# Mutating a minibinder against a STAS/SEC14 domain-containing protein

The target, a STAS/SEC14 domain-containing protein from Candidatus Lokiarchaeota: MKRGNQYYSVEADQEKNRVHFVMQGTIPDVETISNFEPDWHTTVGELKSGFTILGDLSKCAPLPEDVEALNQQVQGWLMQQGCSKVAQLVGDLNVMSQVNSFAERSGMKNVLRAFNIRRTAEMWLDMK

The starting binder, 89 residues long: SVVEKFKEKADVFENSVEQFLNQVPEALQDPKKKKVLLKKLYQLEKAVEKAKKEALKEVKDEKAREEFKKTFEKLLKFIRELIDILEND

In silico complex, binder last:
Amino acid sequence: MKRGNQYYSVEADQEKNRVHFVMQGTIPDVETISNFEPDWHTTVGELKSGFTILGDLSKCAPLPEDVEALNQQVQGWLMQQGCSKVAQLVGDLNVMSQVNSFAERSGMKNVLRAFNIRRTAEMWLDMK
Amino acid sequence: SVVEKFKEKADVFENSVEQFLNQVPEALQDPKKKKVLLKKLYQLEKAVEKAKKEALKEVKDEKAREEFKKTFEKLLKFIRELIDILEND
């Protein structure tokens, strides 16, 4: 079941043990996405430990500071729930390079990667 | 052993596929890099096809042989998908 609003969606794919996540548009504040945390909690509850995330942020404007903080908090929780890999689709090659450089420097390159092509992101998530 | 030989080959092939996957974004922006990466992918495809044939001949345990067949077929599918992306995207 797909959960969210006009700015985000989360959907469990039980066959792949994967969350399909989208953020899009210009999200003005945390109040606009007040269901973000409970939607994630409910969606992950449909999956098993070791789940992967395919996050499509390619149509998302930069997040305000409070929304970014909320997203980071949820990401921390997801890792605690047994998330094994996160593939982020981005629309900008510079953003992709920045995310992948950060993941390498922080020792997270096996867990977090950015892509500009959905097919390569899905393939990387399938390579476990 | 024979089983260990093919496990090591599978690990090397899998690492190569991941390395080549990481090069796709730059290759799509640079025709020279695209040509080089495609050549490497075709070479890897041939190596995996050869290893699959060898494993089917040399691995005597039926269960292990079937697992290697599946592993190499999955790797070939990944390699061919990367080739398709580079040639058509």

The site centered on a target helix carrying Arg119, Thr120, Met123, Trp124 and Asp126, with Arg113, Ile117, Met96 and Met127 nearby. The binder met it with its first and third helices. All structures and binding outcomes here were computed rather than measured.

Each round mutated the reference, meaning the best design up to that point, and was compared with it. Mutated positions always belong to the binder.

## Round 1: Thr71 to Ile, Phe78 to Ile

Think of this pair as a large predicted downgrade to binding. Phe78, on the third helix, had rested against the target's Met123, Asp126 and Met127, while Thr71 had no lasting contact. The variant could not be placed reliably. Isoleucine may cover less of this surface than an aromatic ring, though neither mutation was tested alone.

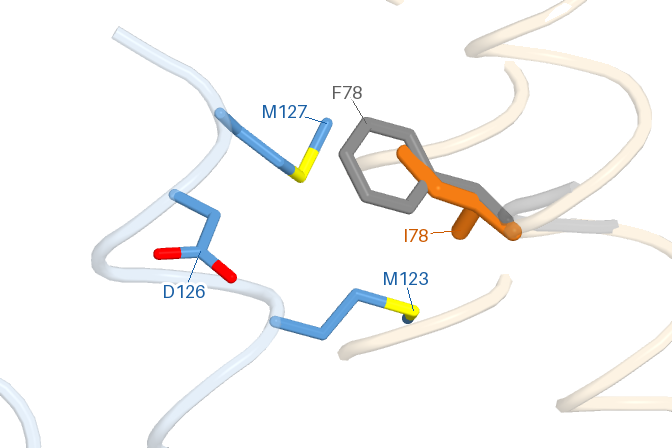
Phe78 to Ile, overlaid on the reference pose near Met123, Asp126 and Met127, with the old side chain gray, the new one orange and target residues blue. These views use one predicted model apiece and draw its polar contacts as dashes; the description keeps to bonds found in a majority of the models.

## Round 2: Asn22 to Ser, Asp84 to Glu

Status of this pair: predicted affinity fell far below the reference. Asn22, on the first helix, had hydrogen-bonded to the target's Arg113, and Asp84, on the third, had formed a salt bridge with Arg119. No dependable binding mode emerged. Serine is shorter and glutamate longer, so either could have misplaced a polar group.

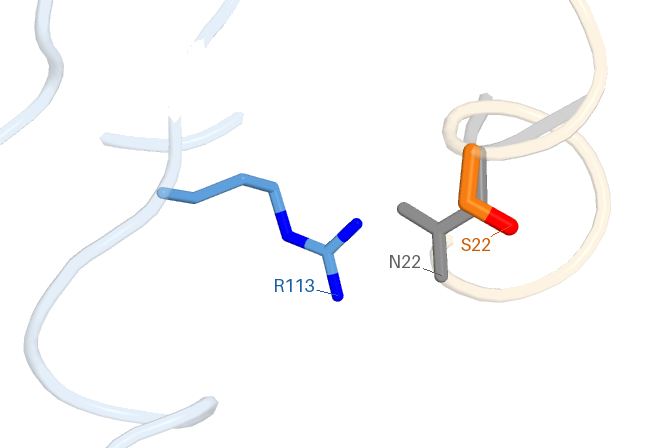
Asn22 to Ser, with target Arg113.

## Round 3: Glu18 to Asp, Gln23 to Met

These first-helix substitutions enhanced predicted affinity. Glu18 had lain against the target's Met127, whereas Asp18 formed a salt bridge with Arg113. Position 23 stayed out of contact, and the binder's Lys74 gained a hydrogen bond to the target's Asp126 backbone. The shorter acid plausibly met the arginine better, but the two mutations were not separated. Both entered the reference.

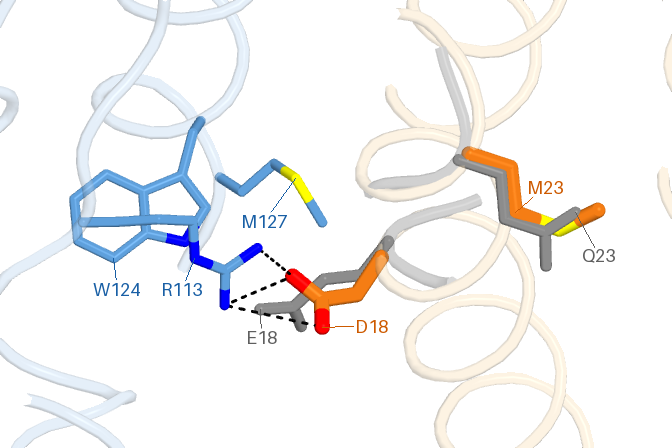
Glu18 to Asp and Gln23 to Met, with target Arg113, Trp124 and Met127.

## Round 4: Val12 to Lys, Ala47 to Glu, Phe68 to Leu

Think of this trio as an upgrade to predicted binding. The positions, one per helix, had no regular target contact before or after. Elsewhere, the binder's Glu14 gained a hydrogen bond to the target's Lys128 backbone, while its Leu21 lost touch with Met123. The helices may have settled differently, though no single mutation could be credited. All three were kept.

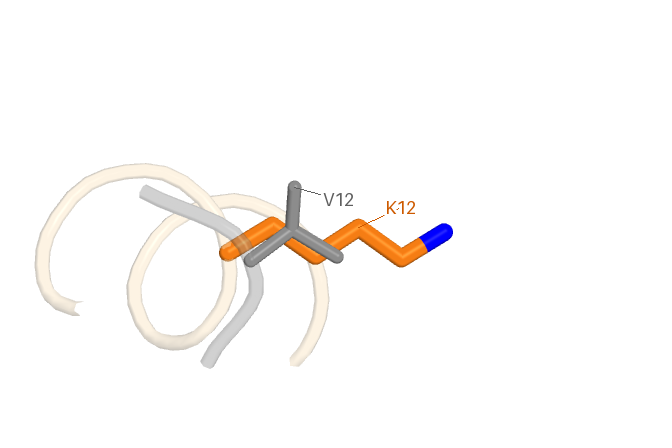
Val12 to Lys, with no target residue near enough to draw.

## Round 5: Asp11 to Gln, Pro25 to Met

Status of these first-helix mutations: modelled affinity was sharply diminished. Pro25 had touched the target's Met96, while Asp11 lay outside the interface. The variant's position on the target was uncertain. Proline's compact, rigid ring may have suited this spot, although Gln11 could also have contributed.

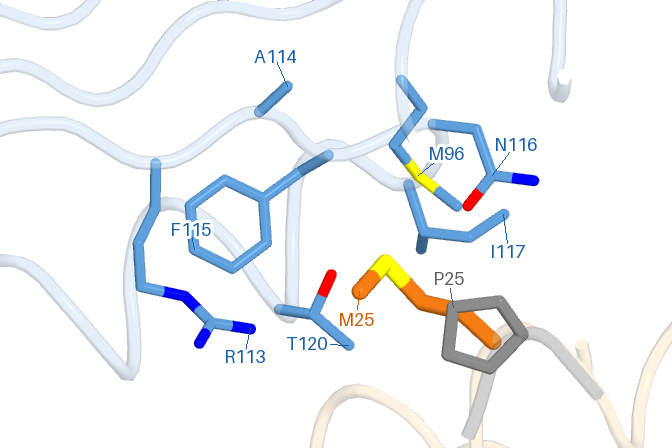
Pro25 to Met, with target residues including Met96, Phe115 and Ile117.

## Round 6: Leu21 to Tyr, Asn22 to Phe

This double substitution greatly reduced predicted affinity. Leu21 had nestled against the target's Thr120 and Trp124, and Asn22 had bonded to Arg113. No convincing complex was found. Neighboring aromatic rings may have crowded the site, and phenylalanine cannot replace asparagine's side-chain hydrogen bond.

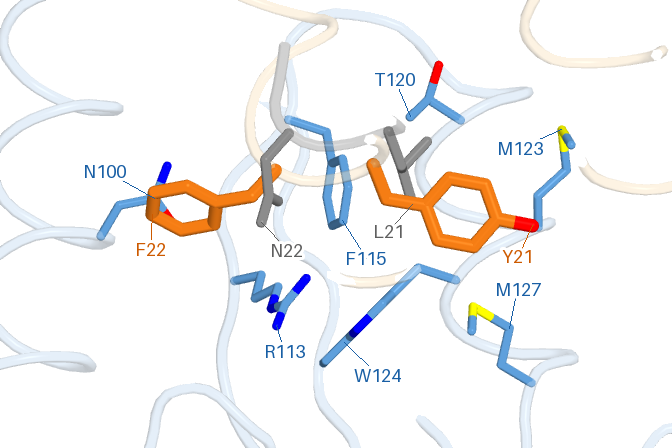
Leu21 to Tyr and Asn22 to Phe, with target residues including Arg113, Thr120 and Trp124.

## Round 7: Asp89 to Asn

Think of this mutation as a major setback for predicted binding. Neither version of the binder's last residue held a contact with the target, so the contacts did not explain the result. Removing a negative charge in the vicinity of the target's Arg119 was one possible cause.

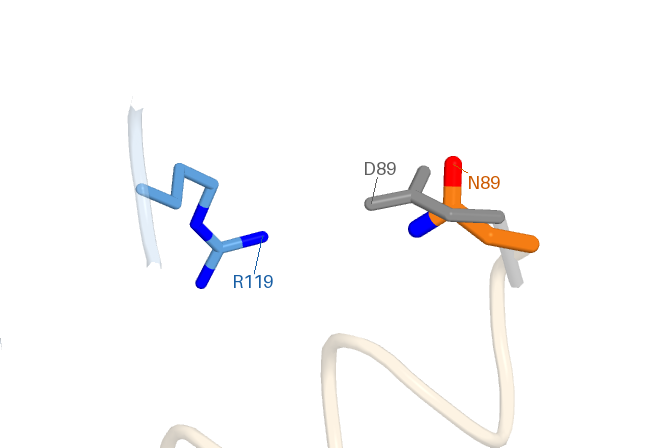
Asp89 to Asn, with target Arg119.

## Round 8: Lys53 to Glu

Status of Lys53 to Glu: predicted affinity stayed about the same. This second-helix position was away from the target with either side chain, which probably explained why reversing its charge mattered little. The reference kept lysine.

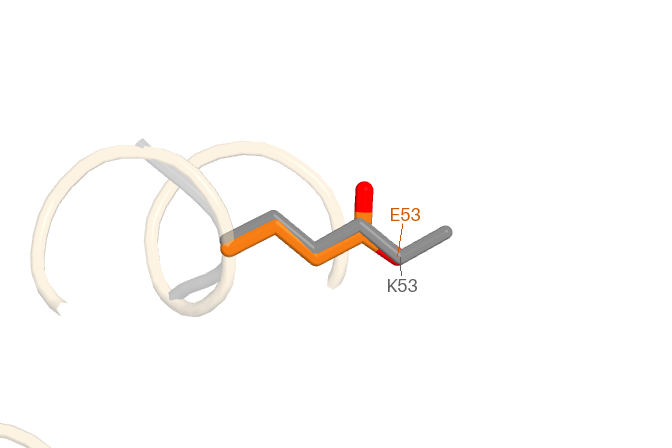
Lys53 to Glu, with no target residue near enough to draw.

## Round 9: Ile85 to Ala

This substitution strongly reduced predicted affinity. Ile85, on the third helix, had leaned against the target's Arg119, and with alanine the binder had no reliable placement. Arginine has a hydrocarbon stretch beneath its charged tip, and isoleucine probably supplied a nonpolar surface that a lone methyl group could not.

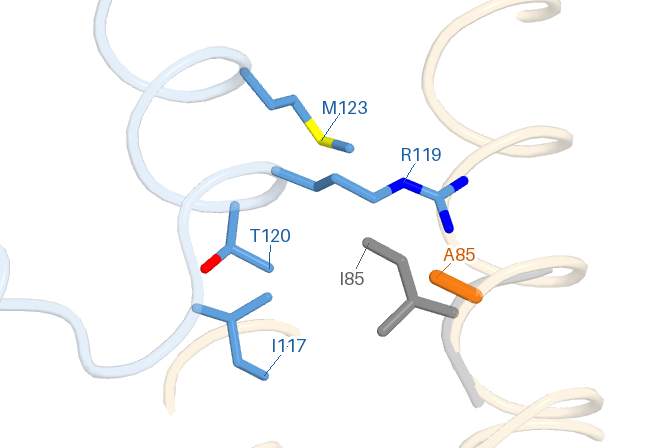
Ile85 to Ala, overlaid on the reference pose near target Ile117, Arg119, Thr120 and Met123.

## Round 10: Pro25 to Asp, Asp84 to Ser

Think of this pair as a steep downgrade in modelled binding. Asp25 still touched the target's Met96, but Ser84 gave up the salt bridge to Arg119 and made no lasting contact. Losing that bridge, setting a charge beside nonpolar methionine, or both could account for the drop.

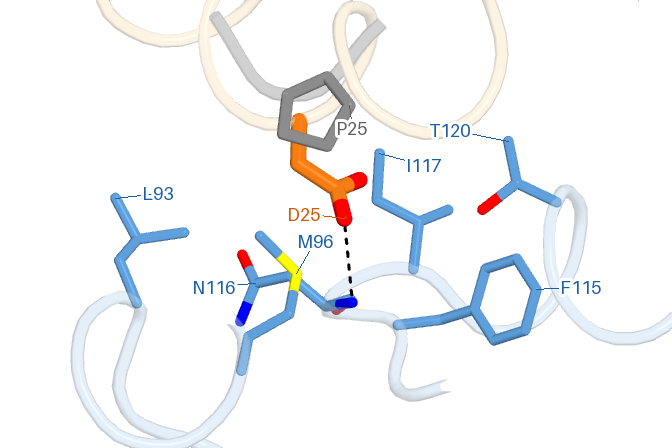
Pro25 to Asp, with target residues including Leu93, Met96 and Ile117.

## Round 11: Val17 to Ile

Status of Val17 to Ile: predicted affinity improved over the reference. Val17, on the first helix, had rested against the target's Met127, yet the larger isoleucine only grazed it, so direct contact did not explain the gain. Isoleucine's somewhat greater preference for helices may have helped. It was carried forward.

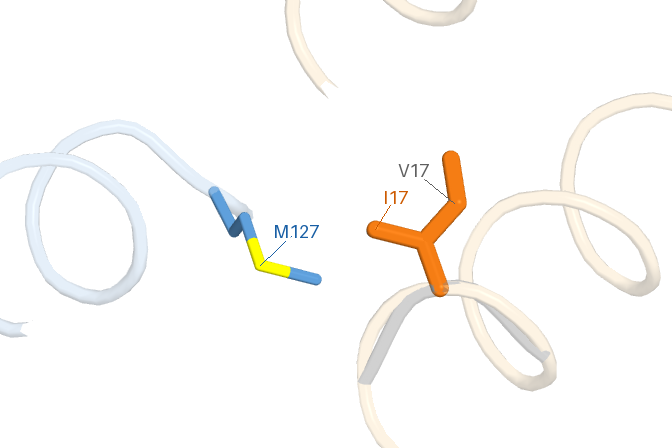
Val17 to Ile, with target Met127.

## Round 12: Gln29 to Ile, Lys77 to Arg

These substitutions were roughly neutral for predicted affinity. Gln29, on the first helix, had touched the target's Leu93 in the starting design but no longer did so consistently, and isoleucine did not restore the contact. Position 77, on the third helix, stayed positive and unengaged. Neither mutation was adopted.

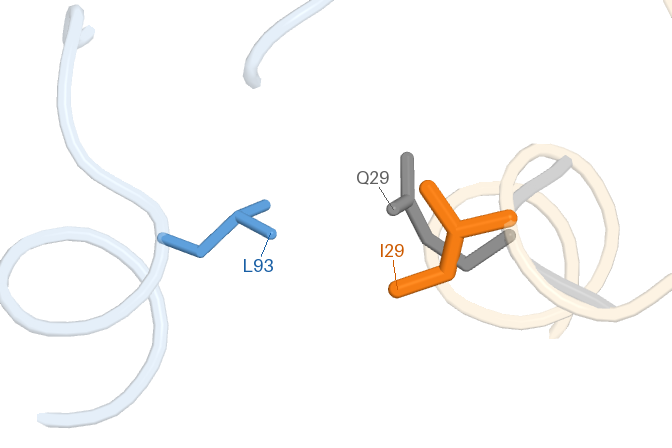
Gln29 to Ile, with target Leu93.

## Round 13: Thr71 to Ile, Leu82 to Met, Ile85 to Lys

Think of these third-helix mutations as a heavy loss for predicted binding. Leu82 had contacted the target's Met123 and Ile85 its Arg119, while Thr71 had no partner. The modelled complex was unreliable. Lysine could have repelled the arginine, and flexible methionine may have fitted less snugly than leucine, but their effects were not separable.

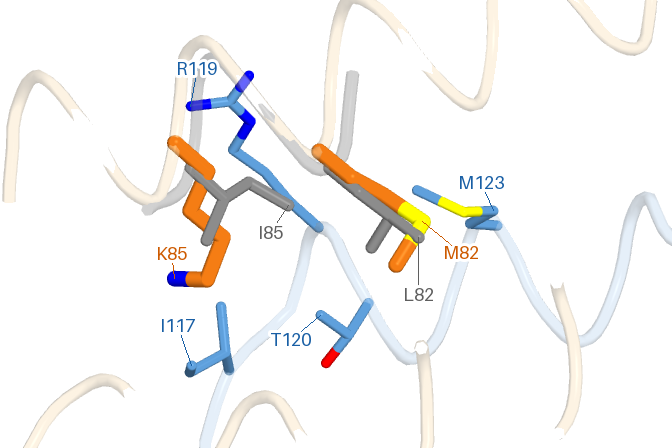
Ile85 to Lys and Leu82 to Met, overlaid on the reference pose near target Arg119, Thr120 and Met123.

## Round 14: Glu14 to Leu, Glu81 to Asp

Status of this pair: computed affinity dropped far below the reference. Glu14, on the first helix, had touched the target's Met127 and bonded to the Lys128 backbone. Glu81, on the third, had formed a salt bridge with Arg119 and touched Met123. The variant found no clear binding position. Leucine's side chain cannot hydrogen-bond, and aspartate may have lacked the reach.

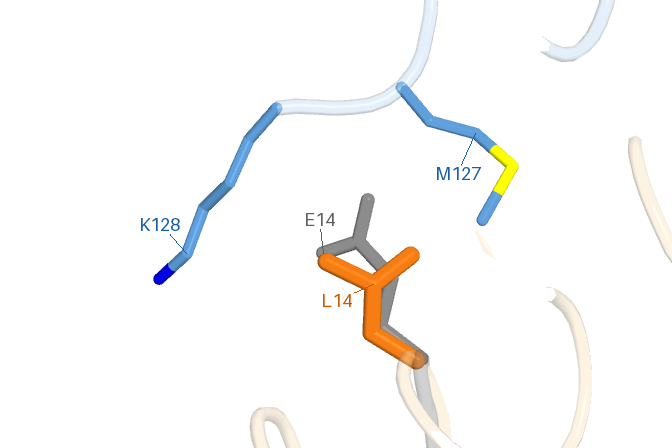
Glu14 to Leu, overlaid on the reference pose near target Met127 and Lys128.

## Round 15: Leu82 to Phe

This substitution severely reduced predicted affinity. Leucine had fitted against the target's Met123, whereas phenylalanine left no trustworthy arrangement of the two proteins. Both residues are hydrophobic, so this single mutation suggested that size and shape mattered here.

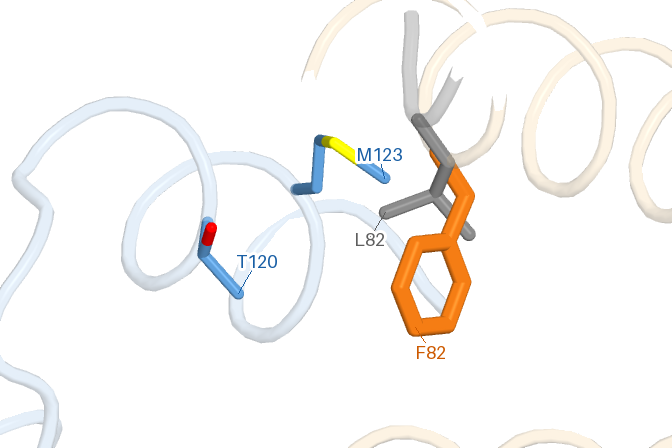
Leu82 to Phe, with target Thr120 and Met123.

## Round 16: Asp18 to Tyr, Leu82 to Tyr, Asp84 to Leu

Think of this trio as a large downgrade to predicted binding. Asp18 had paired with the target's Arg113 and by now also touched Met127, Asp84 had paired with Arg119, and Leu82 had met Met123. The variant could not be positioned with confidence. It removed both acids and again put a ring at position 82, any of which might have been costly.

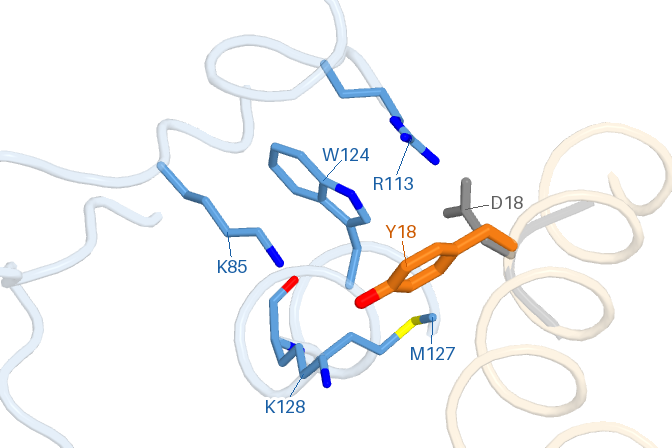
Asp18 to Tyr, overlaid on the reference pose near target residues including Arg113, Trp124 and Met127.

## Round 17: Asn22 to Gln, Leu82 to Tyr, Ile85 to Arg

Status of this trio: predicted affinity was greatly diminished. The original residues had engaged the target's Arg113, Met123 and Arg119, respectively, and the variant yielded no dependable complex. Glutamine kept the amide but lengthened its reach, tyrosine added bulk, and arginine brought a like charge toward Arg119. Each was a plausible cause.

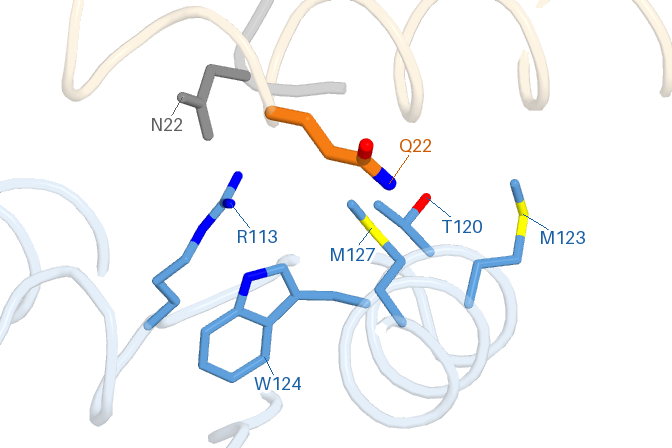
Asn22 to Gln, with target residues including Arg113, Trp124 and Met127.

## The final design

The best design was the reference from round 11: SVVEKFKEKADKFENSIDQFLNMVPEALQDPKKKKVLLKKLYQLEKEVEKAKKEALKEVKDEKAREELKKTFEKLLKFIRELIDILEND

It carried Val12 to Lys, Val17 to Ile, Glu18 to Asp, Gln23 to Met, Ala47 to Glu and Phe68 to Leu. Its predicted binding was far better than the starting design's, and its interface was modelled with confidence.

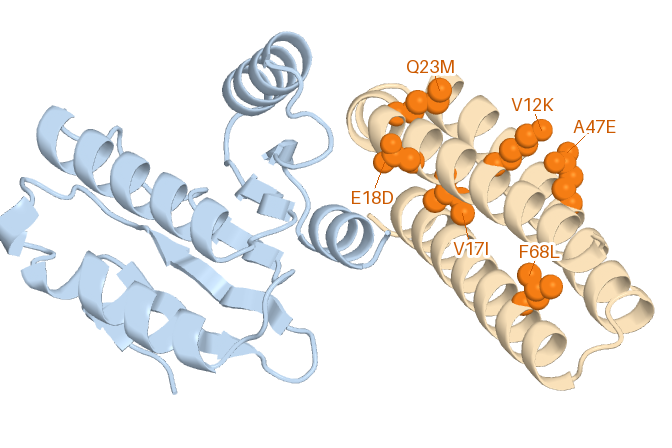
The final complex, with the target pale blue, the binder pale orange and side chains that differ from the start as orange spheres.

## What this target wants from a binder

The predictions favored a nonpolar center, with the binder's Leu21 against the target's Thr120 and Trp124, Phe78 across Met123, Asp126 and Met127, Leu82 against Met123, and Ile85 along Arg119. The binder's Pro25 and Leu28 extended this surface to Met96 and Ile117. Isoleucine was preferred to valine at binder position 17, despite little contact.

Around that center, they favored polar partners for the target's arginines: Asp18 and Asn22 for Arg113, and Glu81 and Asp84 for Arg119. The binder's Glu14 and Lys74 added hydrogen bonds to the target backbone at Lys128 and Asp126.

The clearest binder changes to avoid, each tested alone, were phenylalanine at 82, alanine at 85 and neutral asparagine at 89. The predictions also disfavored positive charge at 85, replacing Pro25 or Phe78, and resizing or removing the favored arginine partners, although that evidence came only from combined mutations.